# Substitutions in a nanobody against a periplasmic transporter subunit

The nanobody covered a glutamate-rich helix, with neighbouring strands and loops, on an ABC-type transporter periplasmic subunit (family 3) from Gemmatimonadaceae. All structures were computed, and every effect on binding reflects a model's judgement of the interface rather than a measurement.

Target sequence: MDSKAFARALLACGALACSLPRDADGTLDRARHGTLRVGAFANPPWVIDTLGTLDGVEVRLVTDLARGLGARVTWIRKPEAELMEALHERELDLVVGGLTAAEPWAKQVAFTHPYHVDTVGVGVMPGAVTRTVVRQHVLAVAKGENAWLVHVERFLRARRPTIPAEMRSAGS

Starting nanobody: EVQLVESGGGLVQAGGSLGLSCSASGLTVSTTANGWYRQAPGKQREFVARISRSGLTVYADTVKGRFTISRDNAKNTVYLQMNSLKPEDTAVYYCSSSPTISYDYWGQGTLVTVSS

The two are predicted to dock like this:
Amino acid sequence: MDSKAFARALLACGALACSLPRDADGTLDRARHGTLRVGAFANPPWVIDTLGTLDGVEVRLVTDLARGLGARVTWIRKPEAELMEALHERELDLVVGGLTAAEPWAKQVAFTHPYHVDTVGVGVMPGAVTRTVVRQHVLAVAKGENAWLVHVERFLRARRPTIPAEMRSAGS
Amino acid sequence: EVQLVESGGGLVQAGGSLGLSCSASGLTVSTTANGWYRQAPGKQREFVARISRSGLTVYADTVKGRFTISRDNAKNTVYLQMNSLKPEDTAVYYCSSSPTISYDYWGQGTLVTVSS
Repeated sequence: MDSKAFARALLACGALACSLPRDADGTLDRARHGTLRVGAFANPPWVIDTLGTLDGVEVRLVTDLARGLGARVTWIRKPEAELMEALHERELDLVVGGLTAAEPWAKQVAFTHPYHVDTVGVGVMPGAVTRTVVRQHVLAVAKGENAWLVHVERFLRARRPTIPAEMRSAGS
Repeated sequence: EVQLVESGGGLVQAGGSLGLSCSASGLTVSTTANGWYRQAPGKQREFVARISRSGLTVYADTVKGRFTISRDNAKNTVYLQMNSLKPEDTAVYYCSSSPTISYDYWGQGTLVTVSS
């Protein structure tokens, strides 16, 4: 009797444990009640850098994300290419700056699922829209930090209903 | 003490080529990220090229396809090969070495002048 119940319990526990996301470098555990290293590059309205004062939709999202973790944010303000290089080298935990899923970094970093989708008009003549482009906005994390990635995605999903209003507010 | 010394700057005609070198002492270039930046008169310093500790190279859009960063670990030296030079490439070029993303060492710079 006990051997069959033991075998079933082992199978159930093994399946659950194997499905849990993990961080290769423990990013989520390190961020909780610790420091979150965030790269930001200027791209209004997502990141606005006015003489070293950061604001914008994605700066506010990061601030709220860090608050929920009990983390302090250390901001590193550099051009996109330098921040993405640093993220690939695992010197940062997160990069923000209005990134889209179309960015050419997908082999070097991991993108969240899109948290916001918008459209922009593209035309060959001023004031004329000849086609639209759908942009899928993402944040970037280091590859292999899968528990961290999932945590960020869950946070962003909860904030999706408020994003349109935040975008209008940052634009003003 | 950390020192970065740039060399190879000079006057070159548009369309020409020039190679810059950055010799490091007091740190090991193979264990840092290394970069080149430039500053034209009256402008802010701007990013040109960077090579990570793992060898990933990244470039400013204005120089992609024309400039190449490389590193010789045995000589503890970083290079910038500049081809198809334009007058707008005229600047003082600075080498950097970064043990972390938050901390940079800088050289004193070498002047590159591209005549039209």

Numbering runs sequentially along each chain, without an antibody scheme. Every substitution was made in the nanobody's running best, initially the starting design.

At the outset, framework Tyr37 and Phe47 lay against target Glu82. CDR2 followed the helix, meeting target Glu82, Glu85, Glu89 and, just beyond it, Glu91. In CDR3, Ile101 packed against target Ile76, Lys78 and Ala86 and hydrogen-bonded to Glu91 through the backbone.

## Step 1: Ser54Ala and Leu56Phe

These CDR2 substitutions were predicted to impair binding severely, and no reliable pose emerged. Ser54 had hydrogen-bonded to target Glu89, while Leu56 had packed against target Glu85, His88 and Gln108. The missing hydroxyl, the bulkier ring or both may have been responsible.

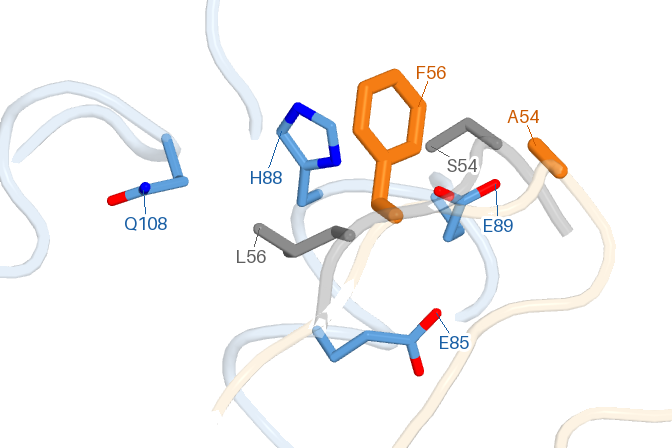
Leu56Phe and Ser54Ala beside target Glu85, His88, Glu89 and Gln108, with old side chains gray, new ones orange and target residues blue. Only one of the repeated predictions is pictured each time, with dashes for its possible hydrogen bonds; the text follows the consensus of the predictions, so the two can differ.

## Step 2: Ala33Ser, Tyr59Phe and Ser102Phe

This trio outperformed the starting design in silico and became the running best. In CDR1, Ser33 hydrogen-bonded to target Glu85, which alanine had only grazed. In CDR3, Phe102 spread across target Arg37, Thr74 and Ile76, where serine had hardly reached. Position 59 made no lasting contact either way. Both new interactions plausibly helped, but this step could not separate them.

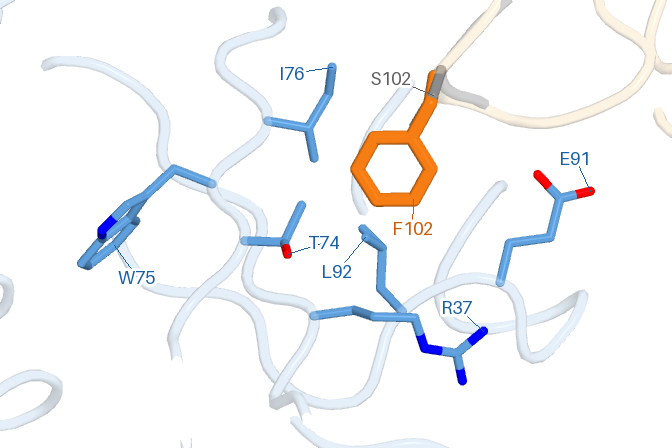
Ser102Phe near target Arg37, Thr74, Ile76 and Leu92.

## Step 3: Arg50Lys and Asp104Glu

The pair was predicted to improve binding, and both were carried forward. Lys50 in CDR2 kept arginine's salt bridge to target Glu82 but only packed against Glu85, losing that bridge. Glu104 in CDR3 preserved the bridge to target Lys78 while nearing the like-charged Glu82. These contacts did not explain the gain.

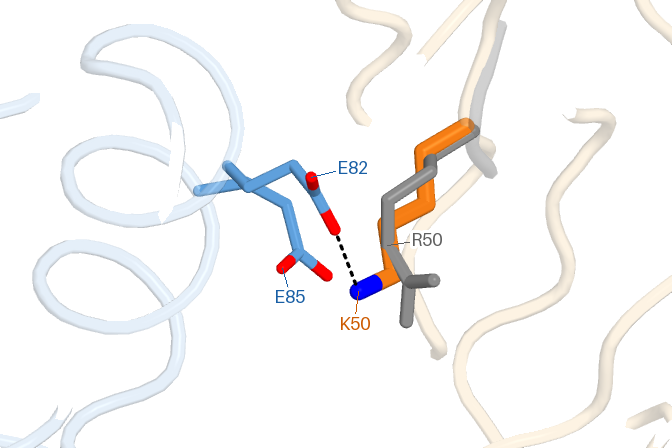
Arg50Lys beside target Glu82 and Glu85.

## Step 4: Ser33Tyr, Ser54Ala and Glu104Pro

The variant ranked far lower and had no dependable pose. It gave up the serines that hydrogen-bonded to target Glu85 and Glu89, along with the salt bridge to target Lys78. Tyrosine's bulk or proline's backbone restriction could also have contributed.

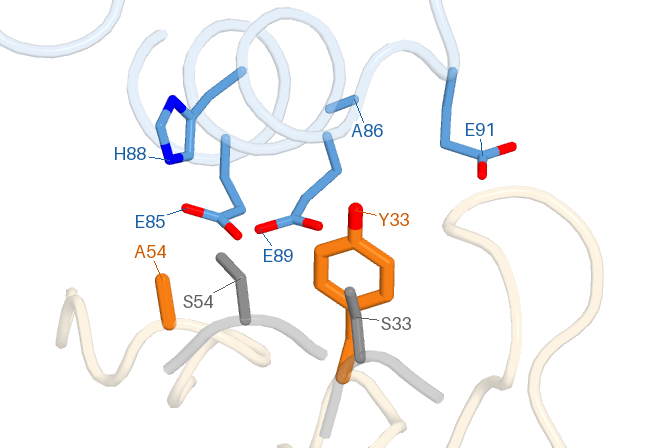
Ser33Tyr and Ser54Ala near target Glu85, His88 and Glu89.

## Step 5: Lys50Tyr

This substitution alone was predicted to diminish binding sharply, leaving the pose uncertain. Lysine had paired with target Glu82 and rested on Glu85. A rigid, neutral ring probably suited this acidic spot poorly.

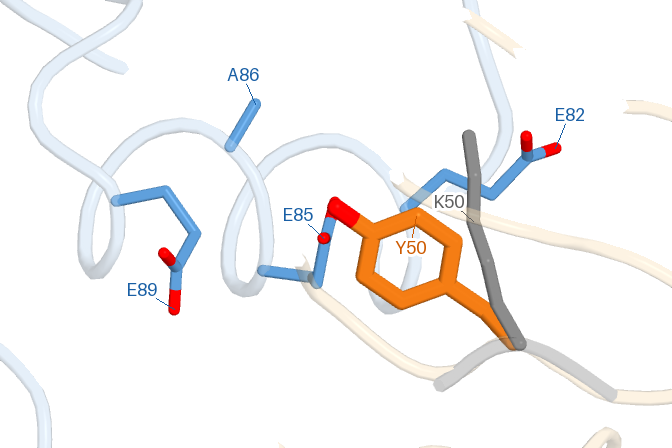
Lys50Tyr, laid onto the earlier design's pose, near target Glu82 and Glu85.

## Step 6: Val58Ile and Phe102Arg

Together these underperformed heavily in silico, with no convincing pose. Val58 in CDR2 had fitted against target Ala81, Glu85 and Trp105, and Phe102 against target Thr74, Ile76 and Leu92. Isoleucine may have crowded the first site, or arginine's charge may have suited the largely nonpolar second site poorly.

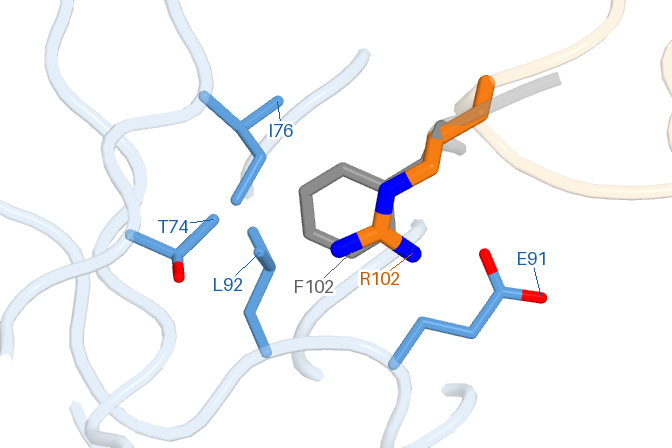
Phe102Arg near target Thr74, Ile76 and Leu92.

## Step 7: Lys50Arg, Pro99Gly and Phe102Leu

A large loss of binding was predicted, and the model found no settled pose. Arginine restored the original partner for target Glu82. Pro99 had only brushed target Glu91, but glycine might have loosened CDR3, while leucine offered target Ile76 and Leu92 less surface than phenylalanine. No single cause was isolated.

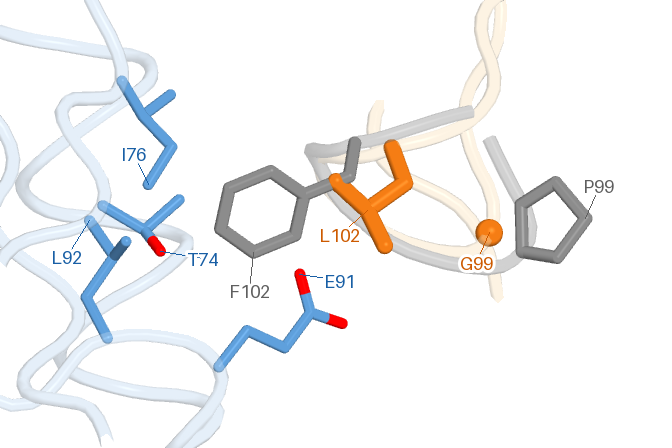
Phe102Leu and Pro99Gly near target Thr74, Ile76, Glu91 and Leu92.

## Step 8: Thr57Ile

Thr57Ile was predicted to boost binding and joined the running best. Neither side chain at this CDR2 position touched the target consistently, so any benefit was presumably indirect, perhaps through the positioning of neighbouring Leu56 and Val58.

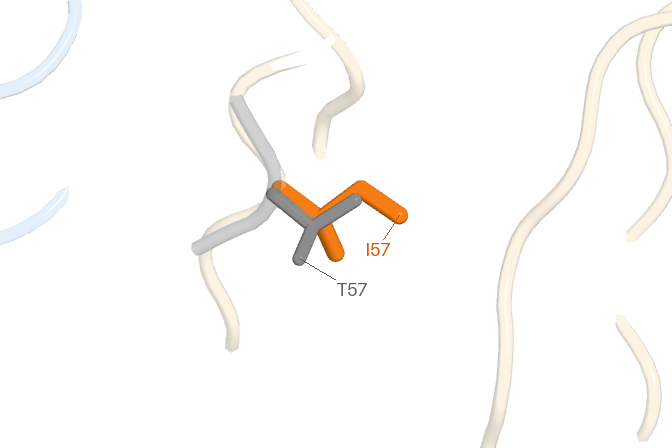
Thr57Ile, with no target residue close enough to be drawn.

## Step 9: Ser33Ala

Restoring alanine ranked far lower. The hydrogen bond to target Glu85 gave way to a glancing contact. Because only a hydroxyl was removed, the bond appeared important in this design, and it may explain part of the gain in step 2.

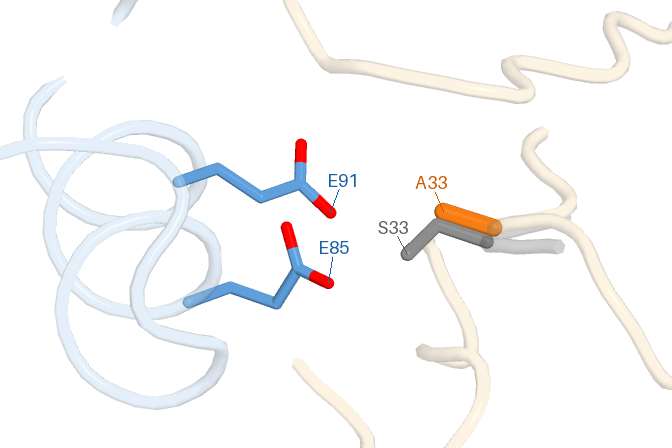
Ser33Ala near target Glu85 and Glu91.

## Step 10: Ser52Tyr and Phe59Pro

These CDR2 substitutions were predicted to impair binding greatly, and no trustworthy pose remained. Ser52 had nestled against target Glu85 and Glu89, hydrogen-bonding to the latter, so tyrosine may have been too large. Phe59 had merely grazed target Ala81, but proline could have distorted the backbone.

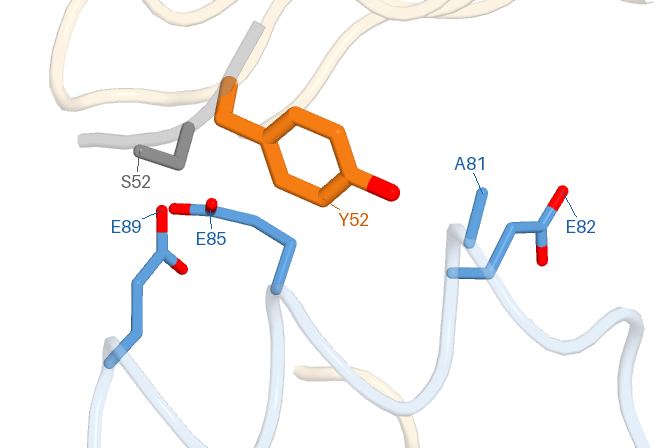
Ser52Tyr near target Glu82, Glu85 and Glu89.

## Step 11: Pro99Phe

The variant ranked about level with the running best and was not kept. Phenylalanine, like proline, scarcely reached target Glu91, and the nanobody's Lys50 lost its packing on target Glu82. The ring apparently found nothing useful to cover.

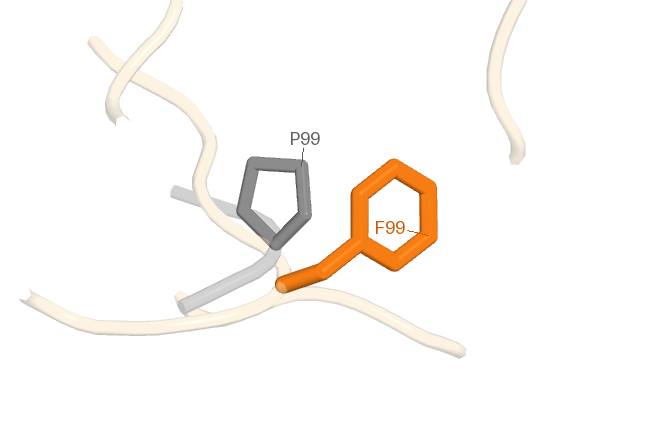
Pro99Phe, with no target residue close enough to be drawn.

## Step 12: Arg53Asn, Leu56Pro and Ile101Ser

This combination underperformed badly in silico and lacked a credible pose. Arg53 had formed salt bridges with target Glu89 and Glu91, Leu56 had rested on target His88 and its neighbours, and Ile101 had packed among target Ile76, Lys78, Ala86 and Leu92. Losing the charge or either hydrophobic side chain could have accounted for the drop.

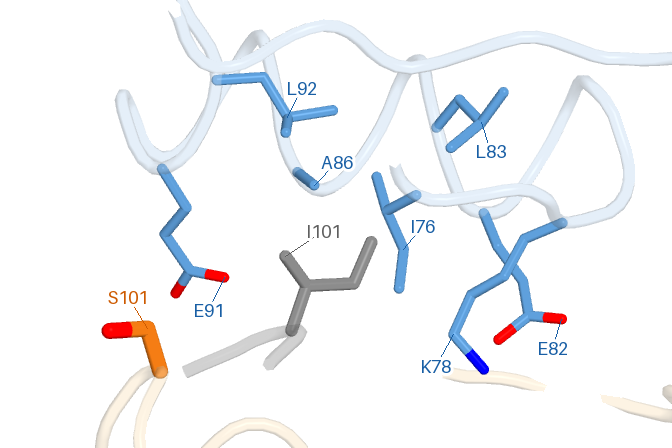
Ile101Ser, laid onto the earlier design's pose, near target Ile76, Lys78, Ala86 and Leu92.

## Step 13: Glu104Ser

Predicted binding was essentially unchanged, and Glu104 stayed. Serine lost both the salt bridge to target Lys78 and the unfavourable closeness to target Glu82. The two effects may have cancelled, or neither may have mattered much.

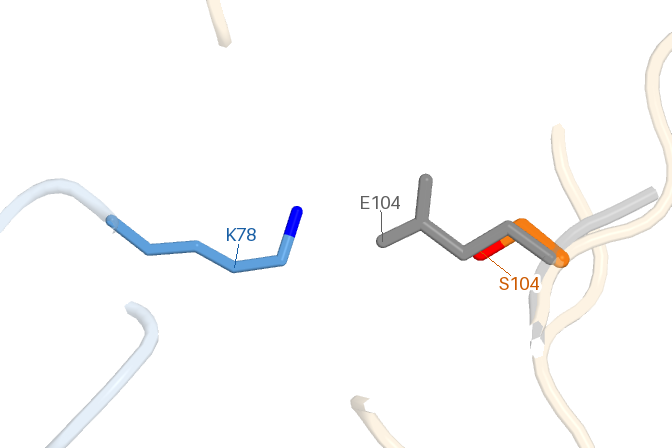
Glu104Ser near target Lys78.

## Step 14: Ser33Lys, Lys50Gln and Leu56Tyr

The three were predicted to diminish binding steeply, with no reliable placement of the nanobody. They removed the hydroxyl facing target Glu85, neutralised the partner of target Glu82 and enlarged the side chain facing target His88. A new positive charge at 33 evidently did not compensate.

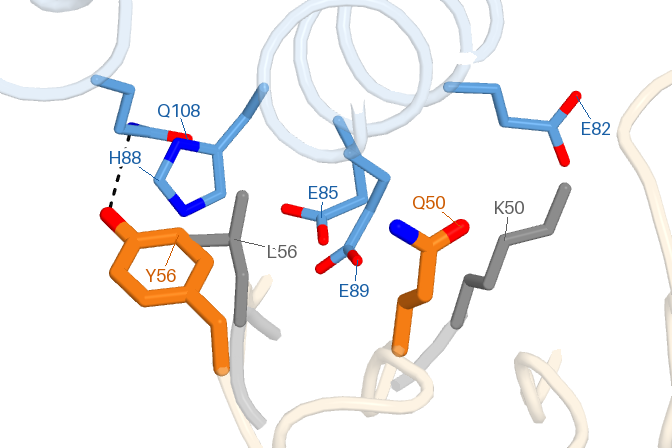
Leu56Tyr and Lys50Gln near target Glu82, Glu85, His88 and Gln108.

## Step 15: Tyr103Asp

Tyr103Asp ranked lower. Neither residue at this CDR3 position held a target contact, so contacts offered no explanation. Tyrosine may have supported the loop, or the added negative charge may have been unwelcome near an acidic surface.

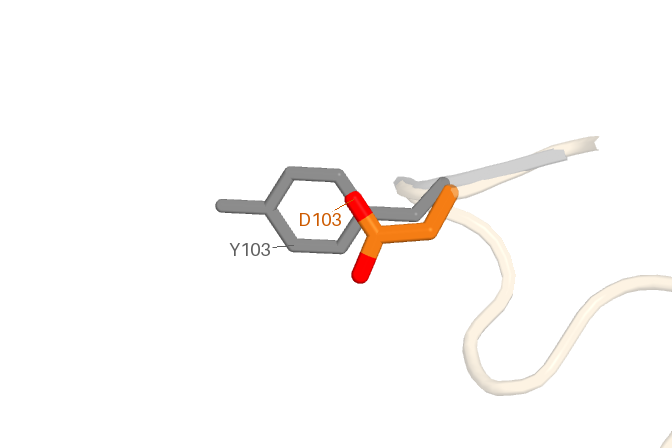
Tyr103Asp, with no target residue close enough to be drawn.

## Step 16: Val58Leu

Val58Leu was predicted to impair binding substantially. Leucine still packed on target Ala81, Glu85 and Trp105. Elsewhere the nanobody's Phe47 lost contact with target Glu82, while its Lys50, Ser54 and Ile101 gained contacts with target Glu85, Glu89 and Leu83, respectively. These changes did not explain so large a fall, although the longer side chain may have shifted the fit.

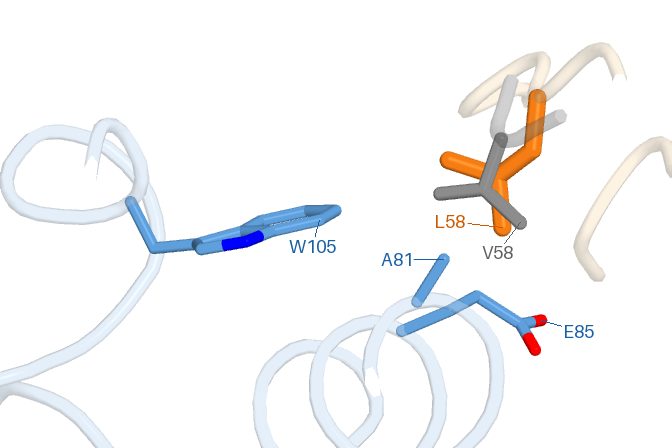
Val58Leu against target Ala81, Glu85 and Trp105.

## Step 17: Ser52Gly and Glu104Lys

The pair ranked far lower, without a well-defined pose. Glycine removed the hydroxyl bonded to target Glu89, and lysine put a positive charge opposite target Lys78. Since step 13 had tolerated losing that salt bridge, the missing serine or new repulsion seemed the likelier cause.

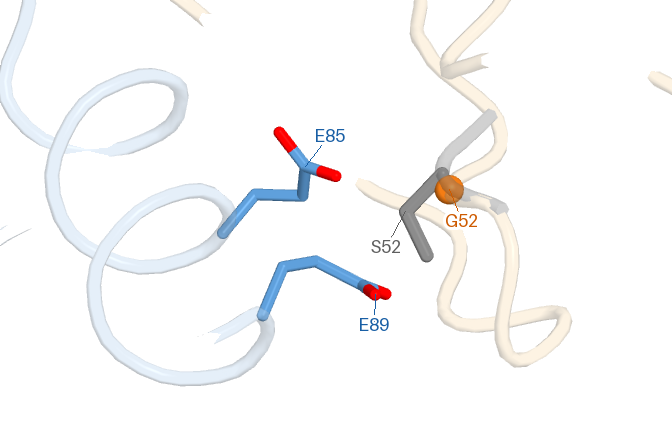
Ser52Gly near target Glu85 and Glu89.

## Step 18: Lys50Arg and Leu56Phe

This variant underperformed by a wide margin in silico. Arg50 formed its salt bridge with target Glu85 instead of Glu82. Phe56 kept target His88 and Gln108 but traded Glu85 for Trp105, and the nanobody's Phe102 lost target Leu92. Arginine had been accommodated in earlier designs, which cast suspicion on Phe56 without isolating it.

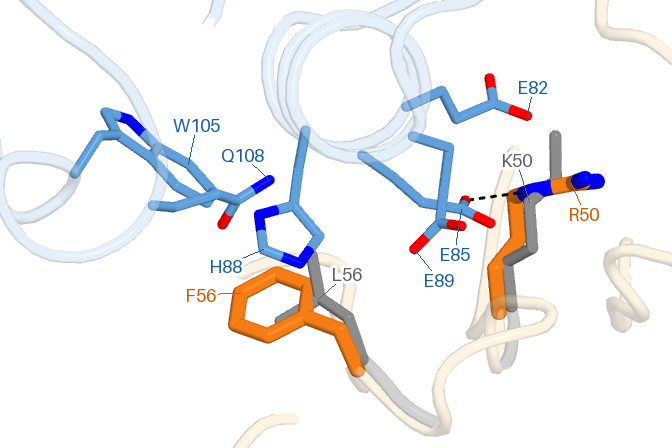
Leu56Phe and Lys50Arg near target Glu82, Glu85, His88 and Trp105.

## The final design

The best design overall came from step 8 and carried Ala33Ser, Arg50Lys, Thr57Ile, Tyr59Phe, Ser102Phe and Asp104Glu. It ranked far higher than the start, with moderate confidence in its predicted interface.

Final nanobody: EVQLVESGGGLVQAGGSLGLSCSASGLTVSTTSNGWYRQAPGKQREFVAKISRSGLIVFADTVKGRFTISRDNAKNTVYLQMNSLKPEDTAVYYCSSSPTIFYEYWGQGTLVTVSS

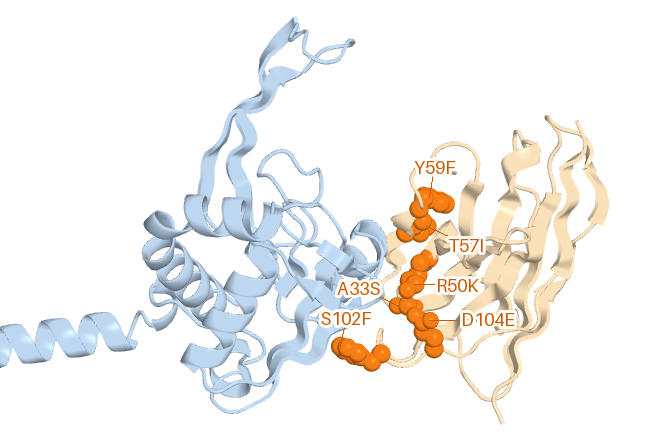
The final complex, with the target pale blue, the nanobody pale orange and side chains that differ from the start as orange spheres.

## What this target wants from a binder

The predictions favoured hydroxyls and positive charges facing the target's glutamates: Ser33 for Glu85, Tyr37 and Lys50 for Glu82, Ser52 and Ser54 for Glu89, and Arg53 for Glu89 and Glu91. Around these, they favoured closely fitted hydrophobic side chains on the nanobody, with Leu56 against target His88, Val58 against target Ala81 and Trp105, and Ile101 and Phe102 over target Ile76 and Leu92.

Single substitutions supported Ser33, Lys50 and Val58 most directly; the other assignments rested on contacts or combined changes. Away from the interface, the predictions preferred Ile57 and Tyr103, while positions 99 and 104 each tolerated a replacement. They argued against removing the hydroxyl at 33, placing a neutral ring at 50, enlarging Val58 or making 103 acidic and, less certainly, against aromatic bulk at 56.